Reshaping an antibody interface against FeoA

The target, the iron transporter FeoA: MPNNVCLLSDLTPGDSAIITSISEEAPDAVRRRLNDLGFAPGTPITMTRRAPMGDPSMFRLRDYNICLRKSEAQQLHVTTPTSP

The starting antibody Fv: VH: DVQLQESGPSLVKPSQTLSLTCSVTGDSISDDVWSWIRKFPGNRLEYMGYVFWNGKTYYNPSLKSRISITRDTSKNQYYLDLNSVTTEDTATYYCANHPFDYWGQGTLVTVSA VL: DIVLTQSPATLSVTPGNSVSLSCRASQSVIKNLHWYQQKSHESPRLLIKYASTLESGIPSRFSGSGSGTDFTLSINSVETEDFGMYFCQQLLVFPYTFGGGTKLEIK

Predicted structure:
């Protein structure tokens, strides 16, 4: 992967990123759900908090906040504005 | 309907700070990601940086010691400051949202003694 | 930085004919590539998102294809309003970079 591309699941609270792709290996149901929720390439996103047990994590999109489990978030590639 | 408009001086002297304003109507700047892009003579485009809705800024490494992007959410404006300009900073400056479906009309800034 | 090389630099065409414009990236950008049109004294206008998705309000005679390093913008039956500059932009690796442009002009 390019140097500034990582997984959405790698973000920590306060991090900002832009979605670049959904993993080609994502299960169809996960891919469909992520698309339906608006996790499309080009979408800006911030990671706002993680549950006390370490999963799920809350993310802000332009229109709303949504929680994703690590198994879902790890299917999203993001580019970070700051280098990894 | 979202509209962006750049404003600021058209002439800046070398070593000074270039300061521009982007005024946004039809949307709240606190709800989106906002960019500055410039186009040099000869049609070369350069992405300068952006600011997220949480106030975090991200700059092209080629500019990082000279550039600052700030916001005033009460005026629905965001700003570009580019320090220590040279004649090589002469360009048309654009504001735009991310993912670049809305652009301002552009403002030409000439850096000349 | 990822370098985008556009070819040809200038393309002369008679209205009604179809054309293809090329953008080649120095490394894979997957499908993270946009196409813009810019006419004289105007701001850039987004045409194609993510290699192949047509932006809302753009005529269907425009289309995009490709992935990885080789991308094509196609204009089926060029109209007089299509003359101007065309730029590609990659959005995978920050800083985002643009191609040098292709000028589409009347033959």
């Amino acid at each position: 992967m390019p140097n500034n591309v990582c997984l959405l699941s790698d973000l920590t609270p306060g991090d900002s990123a832009i979605i670049t792709s959904i993993s080609e290996e994502a299960p169809d149901a996960v891919r469909r759900r992520l698309n339906d929720l608006g996790f499309a390439p080009g979408t800006p996103i911030t990671m706002t908090r993680r549950a006390p047990m370490g999963d799920p994590s809350m993310f802000r999109l332009r229109d709303y906040n949504i929680c994703l489990r690590k198994s879902e978030a790890q299917q999203l590639h993001v580019t970070t504005p700051t280098s990894p | 309907d979202v509209q962006l408009q750049e404003s600021g001086p058209s002439l800046v002297k070398p070593s000074q700070t270039l300061s521009l304003t982007c005024s946004v109507t039809g949307d709240s700047i606190s709800d989106d990601v906002w960019s500055w892009i410039r186009k040099f003579p000869g049609n070369r485009l350069e992405y300068m940086g952006y600011v997220f809705w949480n106030g975090k800024t991200y700059y092209n490494p080629s500019l990082k010691s000279r550039i600052s992007i700030t916001r005033d959410t009460s005026k629905n404006q965001y700003y570009l400051d580019l320090n220590s300009v040279t004649t090589e900073d002469t360009a048309t400056y654009y504001c735009a949202n991310h993912p670049f479906d809305y652009w301002g009309q552009g403002t030409l800034v000439t850096v000349s003694a | 930085d990822i370098v985008l090389t556009q070819s040809p630099a200038t393309l002369s065409v008679t209205p009604g004919n179809s054309v293809s414009l090329s953008c080649r990236a120095s490394q894979s950008v997957i499908k993270n590539l946009h196409w813009y049109q810019q006419k004289s004294h105007e701001s850039p206008r987004l045409l194609i998102k993510y290699a192949s998705t047509l932006e809302s309000g753009i005529p269907s005679r425009f289309s995009g294809s490709g992935s990885g390093t080789d991308f094509t913008l196609s204009i089926n039956s060029v109209e007089t309003e299509d003359f101007g500059m065309y730029f590609c932009q990659q959005l995978l690796v920050f800083p985002y970079t643009f191609g040098g442009g292709t000028k589409l002009e009347i033959k």

The site combined strand residues of FeoA, including Ile18, Thr20, Pro44 and Arg60, with a loop bearing Arg62 and with both ends of the chain, around Pro2 and Pro81. Binder residues carry the prefix H: or L: for the heavy or light chain, target residues carry none, and numbering is sequential along each chain. All structures and binding outcomes here were predicted by computer, not measured. Each round applied replacements to the working design, the best one up to that point.

Round 1 tried L:Y96F in CDR-L3, which was predicted to be neutral. The tyrosine had only grazed Ile18 and Thr79, while phenylalanine, lacking the hydroxyl, settled against Ile18. That closer hydrophobic contact brought no clear gain, and the starting design stayed.

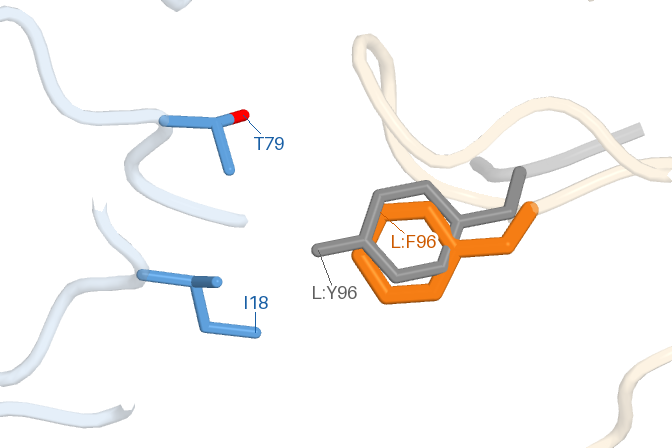
L:Y96F beside Ile18 and Thr79, with the old side chain in gray, the new one in orange and target residues in blue. In every panel, a dashed line is a polar contact in that particular model; only those that persist from model to model count as bonds in the text.

Round 2, H:N54S + L:L92Q, came out far behind in the prediction. H:Asn54 in CDR-H2 had hydrogen-bonded to Ser16, and L:Leu92 in CDR-L3 had rested against Pro2, Val5 and Thr20. A shorter polar group or the loss of a hydrophobic one could have been responsible, but the variant could not be placed reliably on the target.

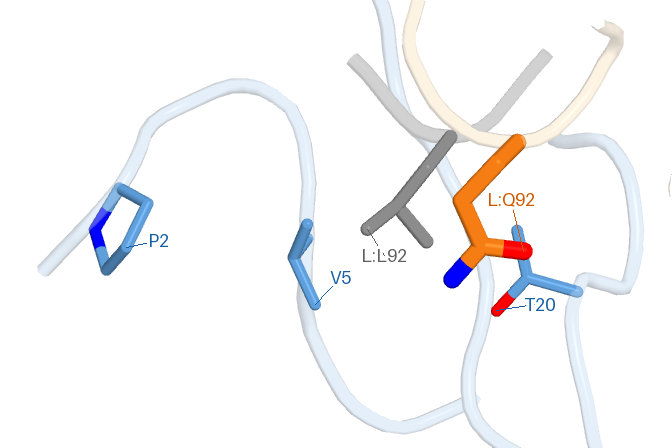
L:L92Q with the target's Pro2, Val5 and Thr20.

In round 3, L:N32M + L:Y50F made the modelled interaction much stronger and gave a new working design. In CDR-L1, methionine lay against Thr20 as asparagine had, though its longer, nonpolar side chain may have suited the threonine's methyl group better. In CDR-L2, phenylalanine kept the ring contact with Pro41 and Gly42 and gave up a hydrogen bond to the Gly42 backbone. Elsewhere, H:Phe52 gained Pro81 while losing Ala17, and H:His98 reached Pro44. This round alone could not divide the credit.

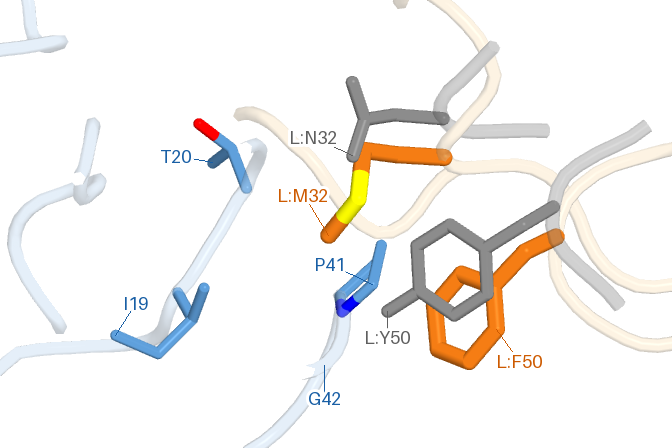
L:N32M + L:Y50F with the target's Ile19, Thr20, Pro41 and Gly42.

Round 4 shortened the new methionine with L:M32A, a change computed to be strongly unfavorable. Alanine kept no lasting contact with the target, apparently being too short to reach Thr20. The heavy chain also lost the contacts of H:Tyr50 with Ile18 and H:Tyr58 with Thr82.

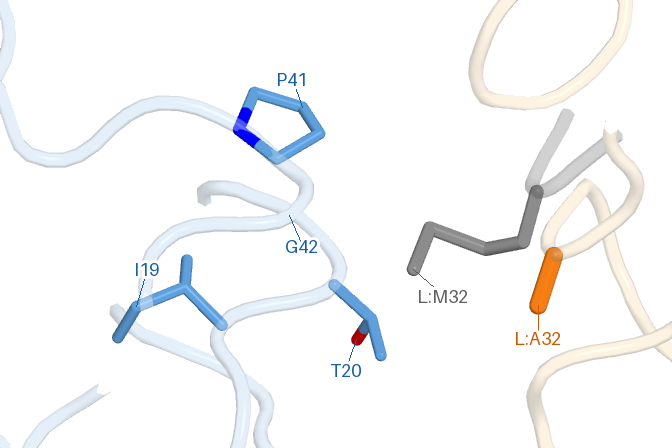
L:M32A with the target's Ile19, Thr20, Pro41 and Gly42.

Round 5 tested L:M32S and produced a much poorer predicted binder. Serine only brushed Thr20, and H:Tyr50 again came away from Ile18. Taken with alanine, this suggested that a small side chain, polar or not, left too much of Thr20 uncovered.

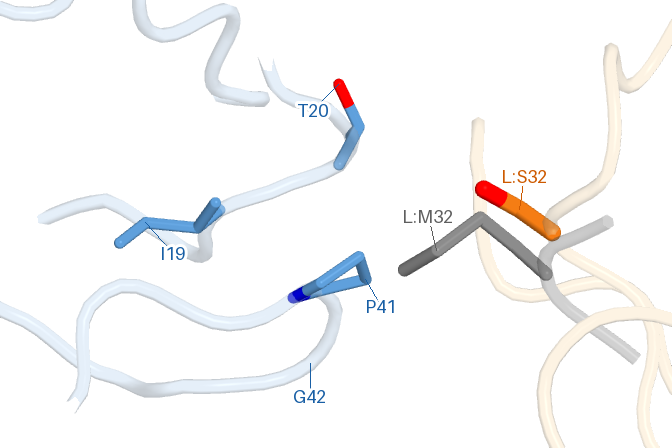
L:M32S with the target's Ile19, Thr20, Pro41 and Gly42.

Round 6, H:D32N + L:V93Q, came out ahead in the prediction, and both replacements were carried forward. In CDR-H1, neutral asparagine surrendered the aspartate's salt bridge and hardly met Arg62. In CDR-L3, valine had by now been lying against Pro84, and the longer glutamine kept that contact while reaching Asn4. H:Asp31 also gained contact with Asp63, and L:Leu92 left Thr20. The salt bridge was evidently dispensable in this pairing, though either replacement could have supplied the gain.

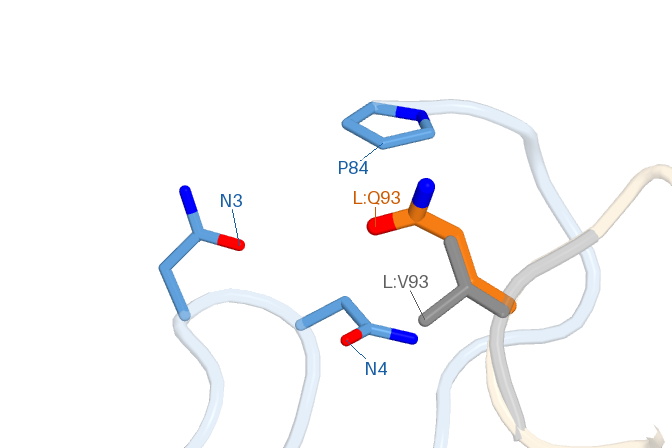
L:V93Q with the target's Asn3, Asn4 and Pro84.

With H:W53Y + L:M32N in round 7, predicted binding stayed about level, so the working design stood. In CDR-H2, tyrosine covered much of the tryptophan's patch, exchanging a hydrogen bond to Thr46 for bonds to the backbone of Pro44 and Arg62. Asparagine still touched Thr20, but L:Leu92 lost its backbone bond to Thr79. The replacements might each have been harmless, or their effects might have cancelled.

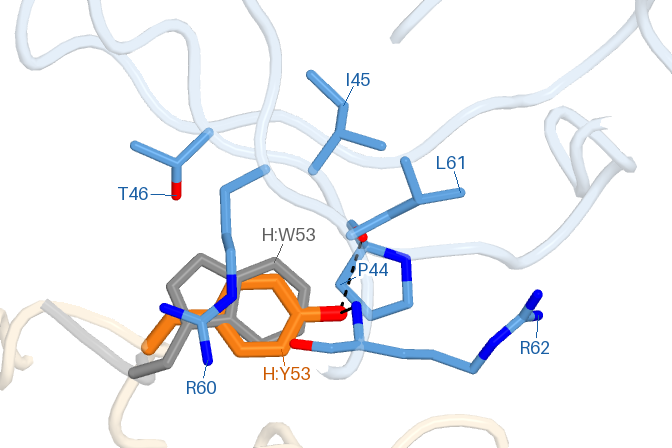
H:W53Y with the target's Pro44 to Thr46 and Arg60 to Arg62.

Round 8 introduced H:N32E + L:L92G, predicted to be highly deleterious. Glutamate restored a salt bridge to Arg62. Glycine, however, made only glancing contact where leucine had leaned on Pro2 and bonded through its backbone to Asn4 and Thr79. Its flexibility may have loosened CDR-L3, and the recovered charge pair did not rescue the combination.

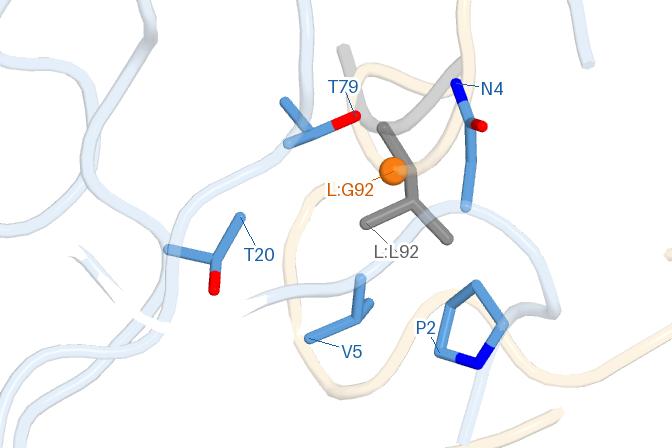
L:L92G with the target's Pro2, Asn4, Val5, Thr20 and Thr79.

In round 9, H:Y50S + L:F94L greatly weakened the modelled interaction. H:Tyr50 in CDR-H2 had spanned Ile18 and Pro81 and bonded to the Pro81 backbone, while L:Phe94 in CDR-L3 had lain along Pro81, Thr82 and Ser83. Aromatic faces pair well with proline rings, so removing both plausibly undid the hold on this tail. No dependable binding geometry emerged to confirm that.

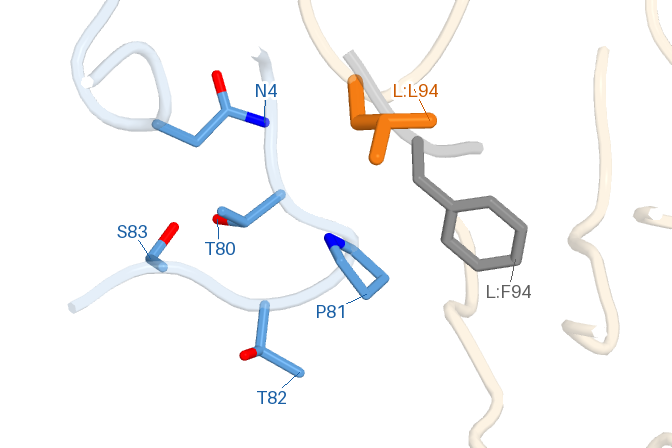
L:F94L with the target's Asn4 and Thr80 to Ser83.

Round 10 made H:F52V + H:Y58F, both in CDR-H2, and fell far behind in the prediction. H:Phe52 had stretched across Ser16, Ile18 and Pro81, and H:Tyr58 had covered Pro81 and Thr82. Valine offers much less surface than a ring, but the missing tyrosine hydroxyl could also have mattered. The variant's position on FeoA was too uncertain to read new contacts from.

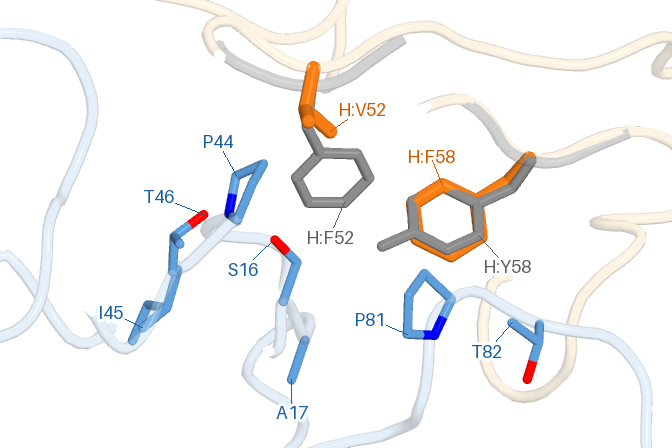
H:F52V + H:Y58F laid onto the earlier design's pose, with target residues including Ser16, Pro44, Pro81 and Thr82.

Round 11, H:D31A + L:L92T, was computed to be very unfavorable. Alanine in CDR-H1 lost the salt bridge to Arg60, although it removed a like charge near Asp63 and made a backbone bond to Arg62. Threonine preserved the backbone bonds to Asn4 and Thr79 but not leucine's contact with Pro2. H:Phe52 also slid from Ile18 and Pro81 toward Thr46, so several losses may have contributed.

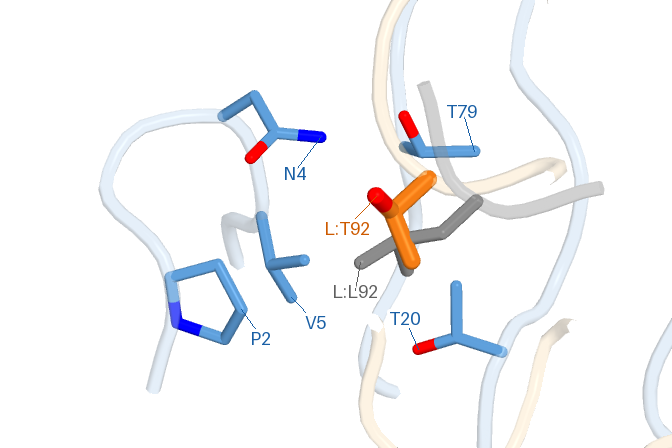
L:L92T with the target's Pro2, Asn4, Val5, Thr20 and Thr79.

H:Y58H + H:P99Q, in round 12, yielded a far poorer predicted binder. The smaller histidine ring held Pro81 but no longer reached Thr82, and H:Tyr50 lost its bond to the Pro81 backbone. In CDR-H3, proline had skimmed Gly42 and glutamine merely skimmed Pro44, so any cost there may have come from a less rigid loop.

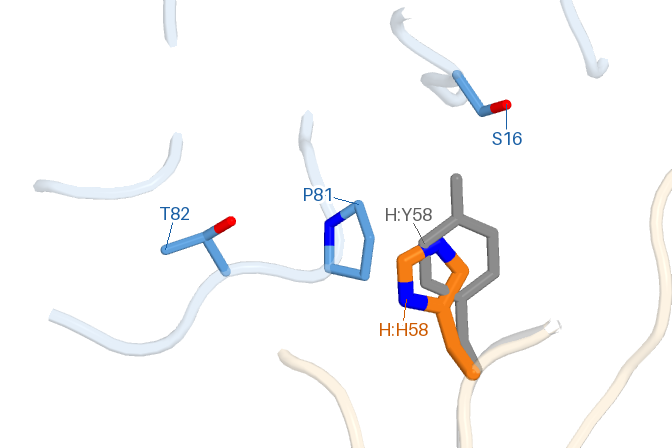
H:Y58H with the target's Ser16, Pro81 and Thr82.

Round 13 paired H:Y58V + L:S28D, and the modelled interaction became much weaker. Valine likewise kept Pro81 without Thr82, the H:Tyr50 hydrogen bond disappeared again, and H:Phe52 left Ile18. The CDR-L1 residue stayed at the fringe of Pro2 as either serine or aspartate. The recurring losses hinted at a role for the large ring of H:Tyr58, although neither round isolated it.

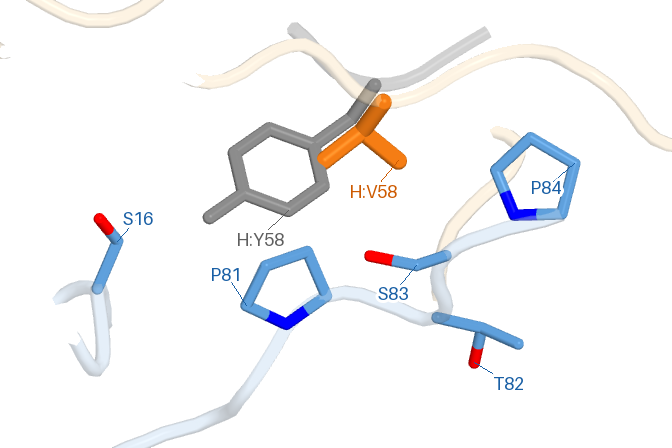
H:Y58V with the target's Ser16 and Pro81 to Pro84.

Round 14 tried H:W53V, which was predicted to be severely deleterious. Tryptophan had bridged the stretches from Pro44 to Thr46 and from Arg60 to Arg62, with a hydrogen bond to Thr46. Valine reached only Arg60, and H:Ser30 lost its backbone bond to that residue. Despite new contacts by neighbors, this broad patch seemed to need a broad side chain.

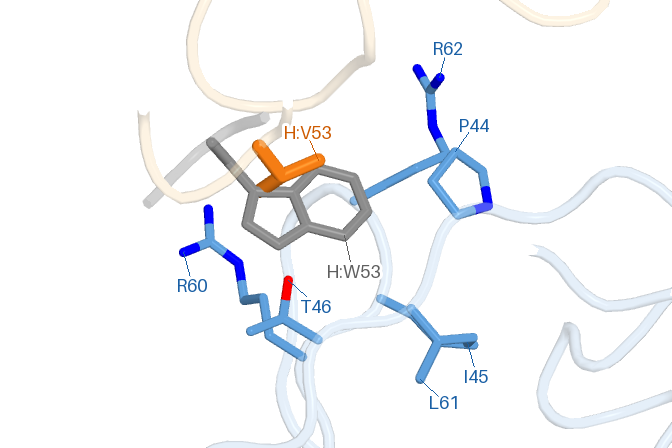
H:W53V with the target's Pro44 to Thr46 and Arg60 to Arg62.

In round 15, H:H98D + L:S28T came out a long way behind in the prediction. H:His98 in CDR-H3 had sat against Ile18 and Pro44, a nonpolar surface where burying a carboxylate would probably be costly. L:Ser28 had scarcely reached Pro2, making the aspartate the likelier cause, but the paired variant gave no trustworthy arrangement of the complex to check.

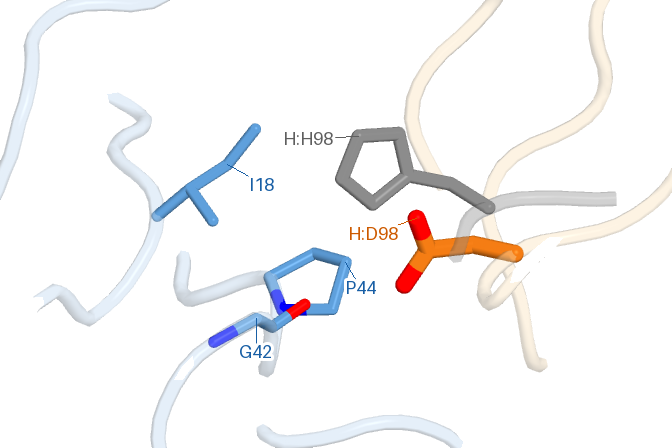
H:H98D laid onto the earlier design's pose, with the target's Ile18, Gly42 and Pro44.

Round 16 applied L:M32N alone, and this return to the starting residue was computed to be strongly unfavorable. Both side chains met Thr20, so that contact did not explain the gap. Farther away, Pro81 lost its bond with H:Tyr50 and its contact with H:Phe52. Methionine had now outdone alanine, serine and asparagine, perhaps because its length and nonpolar surface helped seat the whole Fv.

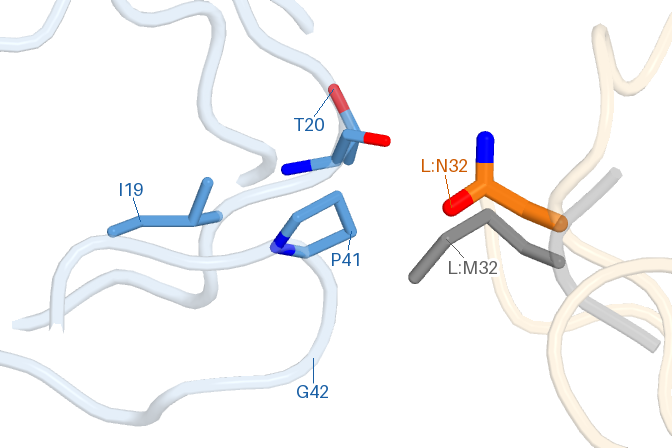
L:M32N with the target's Ile19, Thr20, Pro41 and Gly42.

Round 17 placed L:L91F in CDR-L3, sharply weakening the modelled interaction. Leucine had been in faint contact with Thr79, and phenylalanine added only a faint touch on Gly42, while H:Asp31 drew away from Asp63. These small shifts did not account for so large a drop, though the ring may have crowded neighboring binder loops.

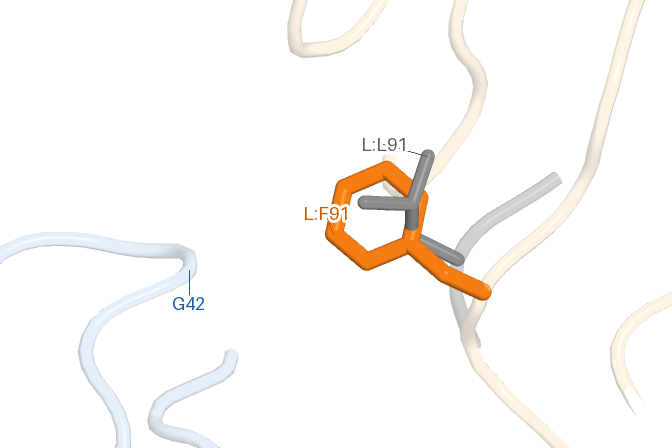
L:L91F with the target's Gly42.

Round 18 tested H:W53Y alone, which was predicted to be beneficial and was kept. Tyrosine let go of Ile45 and Thr46 but still covered Pro44, Arg60, Leu61 and Arg62, and it hydrogen-bonded to the backbone of Pro44 and Arg62. H:Phe52 gained Pro44 and H:Pro99 gained Gly42, while H:Lys56 lost its bond to Gly14. Tyrosine thus seemed to retain the breadth that valine lacked while offering better placed hydrogen bonds than tryptophan. In round 7, L:M32N had probably masked this benefit.

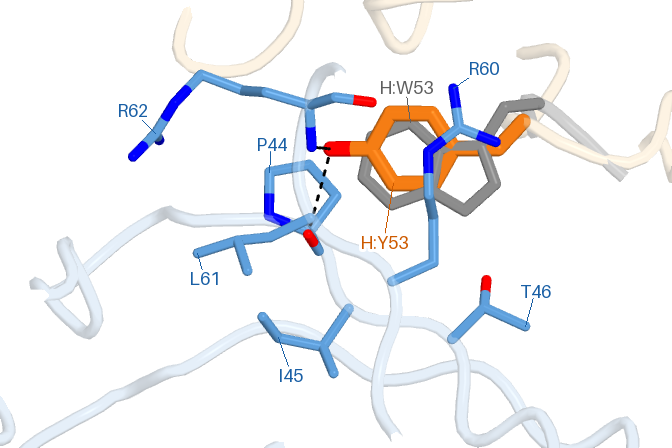
H:W53Y with the target's Pro44 to Thr46 and Arg60 to Arg62.

The best design overall carried H:D32N + H:W53Y + L:N32M + L:Y50F + L:V93Q. It was a far better predicted binder than the start, with a confidently modelled interface.

Its sequence: VH: DVQLQESGPSLVKPSQTLSLTCSVTGDSISDNVWSWIRKFPGNRLEYMGYVFYNGKTYYNPSLKSRISITRDTSKNQYYLDLNSVTTEDTATYYCANHPFDYWGQGTLVTVSA VL: DIVLTQSPATLSVTPGNSVSLSCRASQSVIKMLHWYQQKSHESPRLLIKFASTLESGIPSRFSGSGSGTDFTLSINSVETEDFGMYFCQQLLQFPYTFGGGTKLEIK

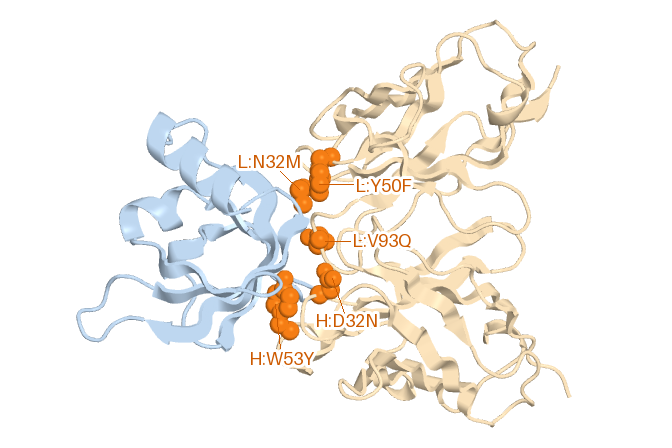
The whole final complex, with FeoA in pale blue, the binder in pale orange and side chains that differ from the start as orange spheres.

Against this face of FeoA, the predictions most clearly favored a long, nonpolar side chain on Thr20, supplied by L:Met32, and a hydrogen-bonding aromatic ring between Pro44 and Arg62, best supplied by H:Tyr53. Evidence from paired replacements was less direct. It favored keeping the rings of H:Tyr50, H:Phe52, H:Tyr58 and L:Phe94 around Pro81, with H:His98 on Ile18 and Pro44, hydrophobic L:Leu92 on Pro2, and possibly acidic H:Asp31 opposite Arg60. L:Phe50 over Pro41 and Gly42, L:Gln93 by Pro84 and neutral H:Asn32 each belonged to a favorable pair.

The predictions disfavored shrinking the central side chains or enlarging L:Leu91 to phenylalanine, and probably also placing a charge against Ile18. Broad, close coverage of the target's prolines and nonpolar strand surface appeared to matter more than preserving every polar contact, since the design improved even as it gave up a hydrogen bond to Gly42 and a salt bridge to Arg62.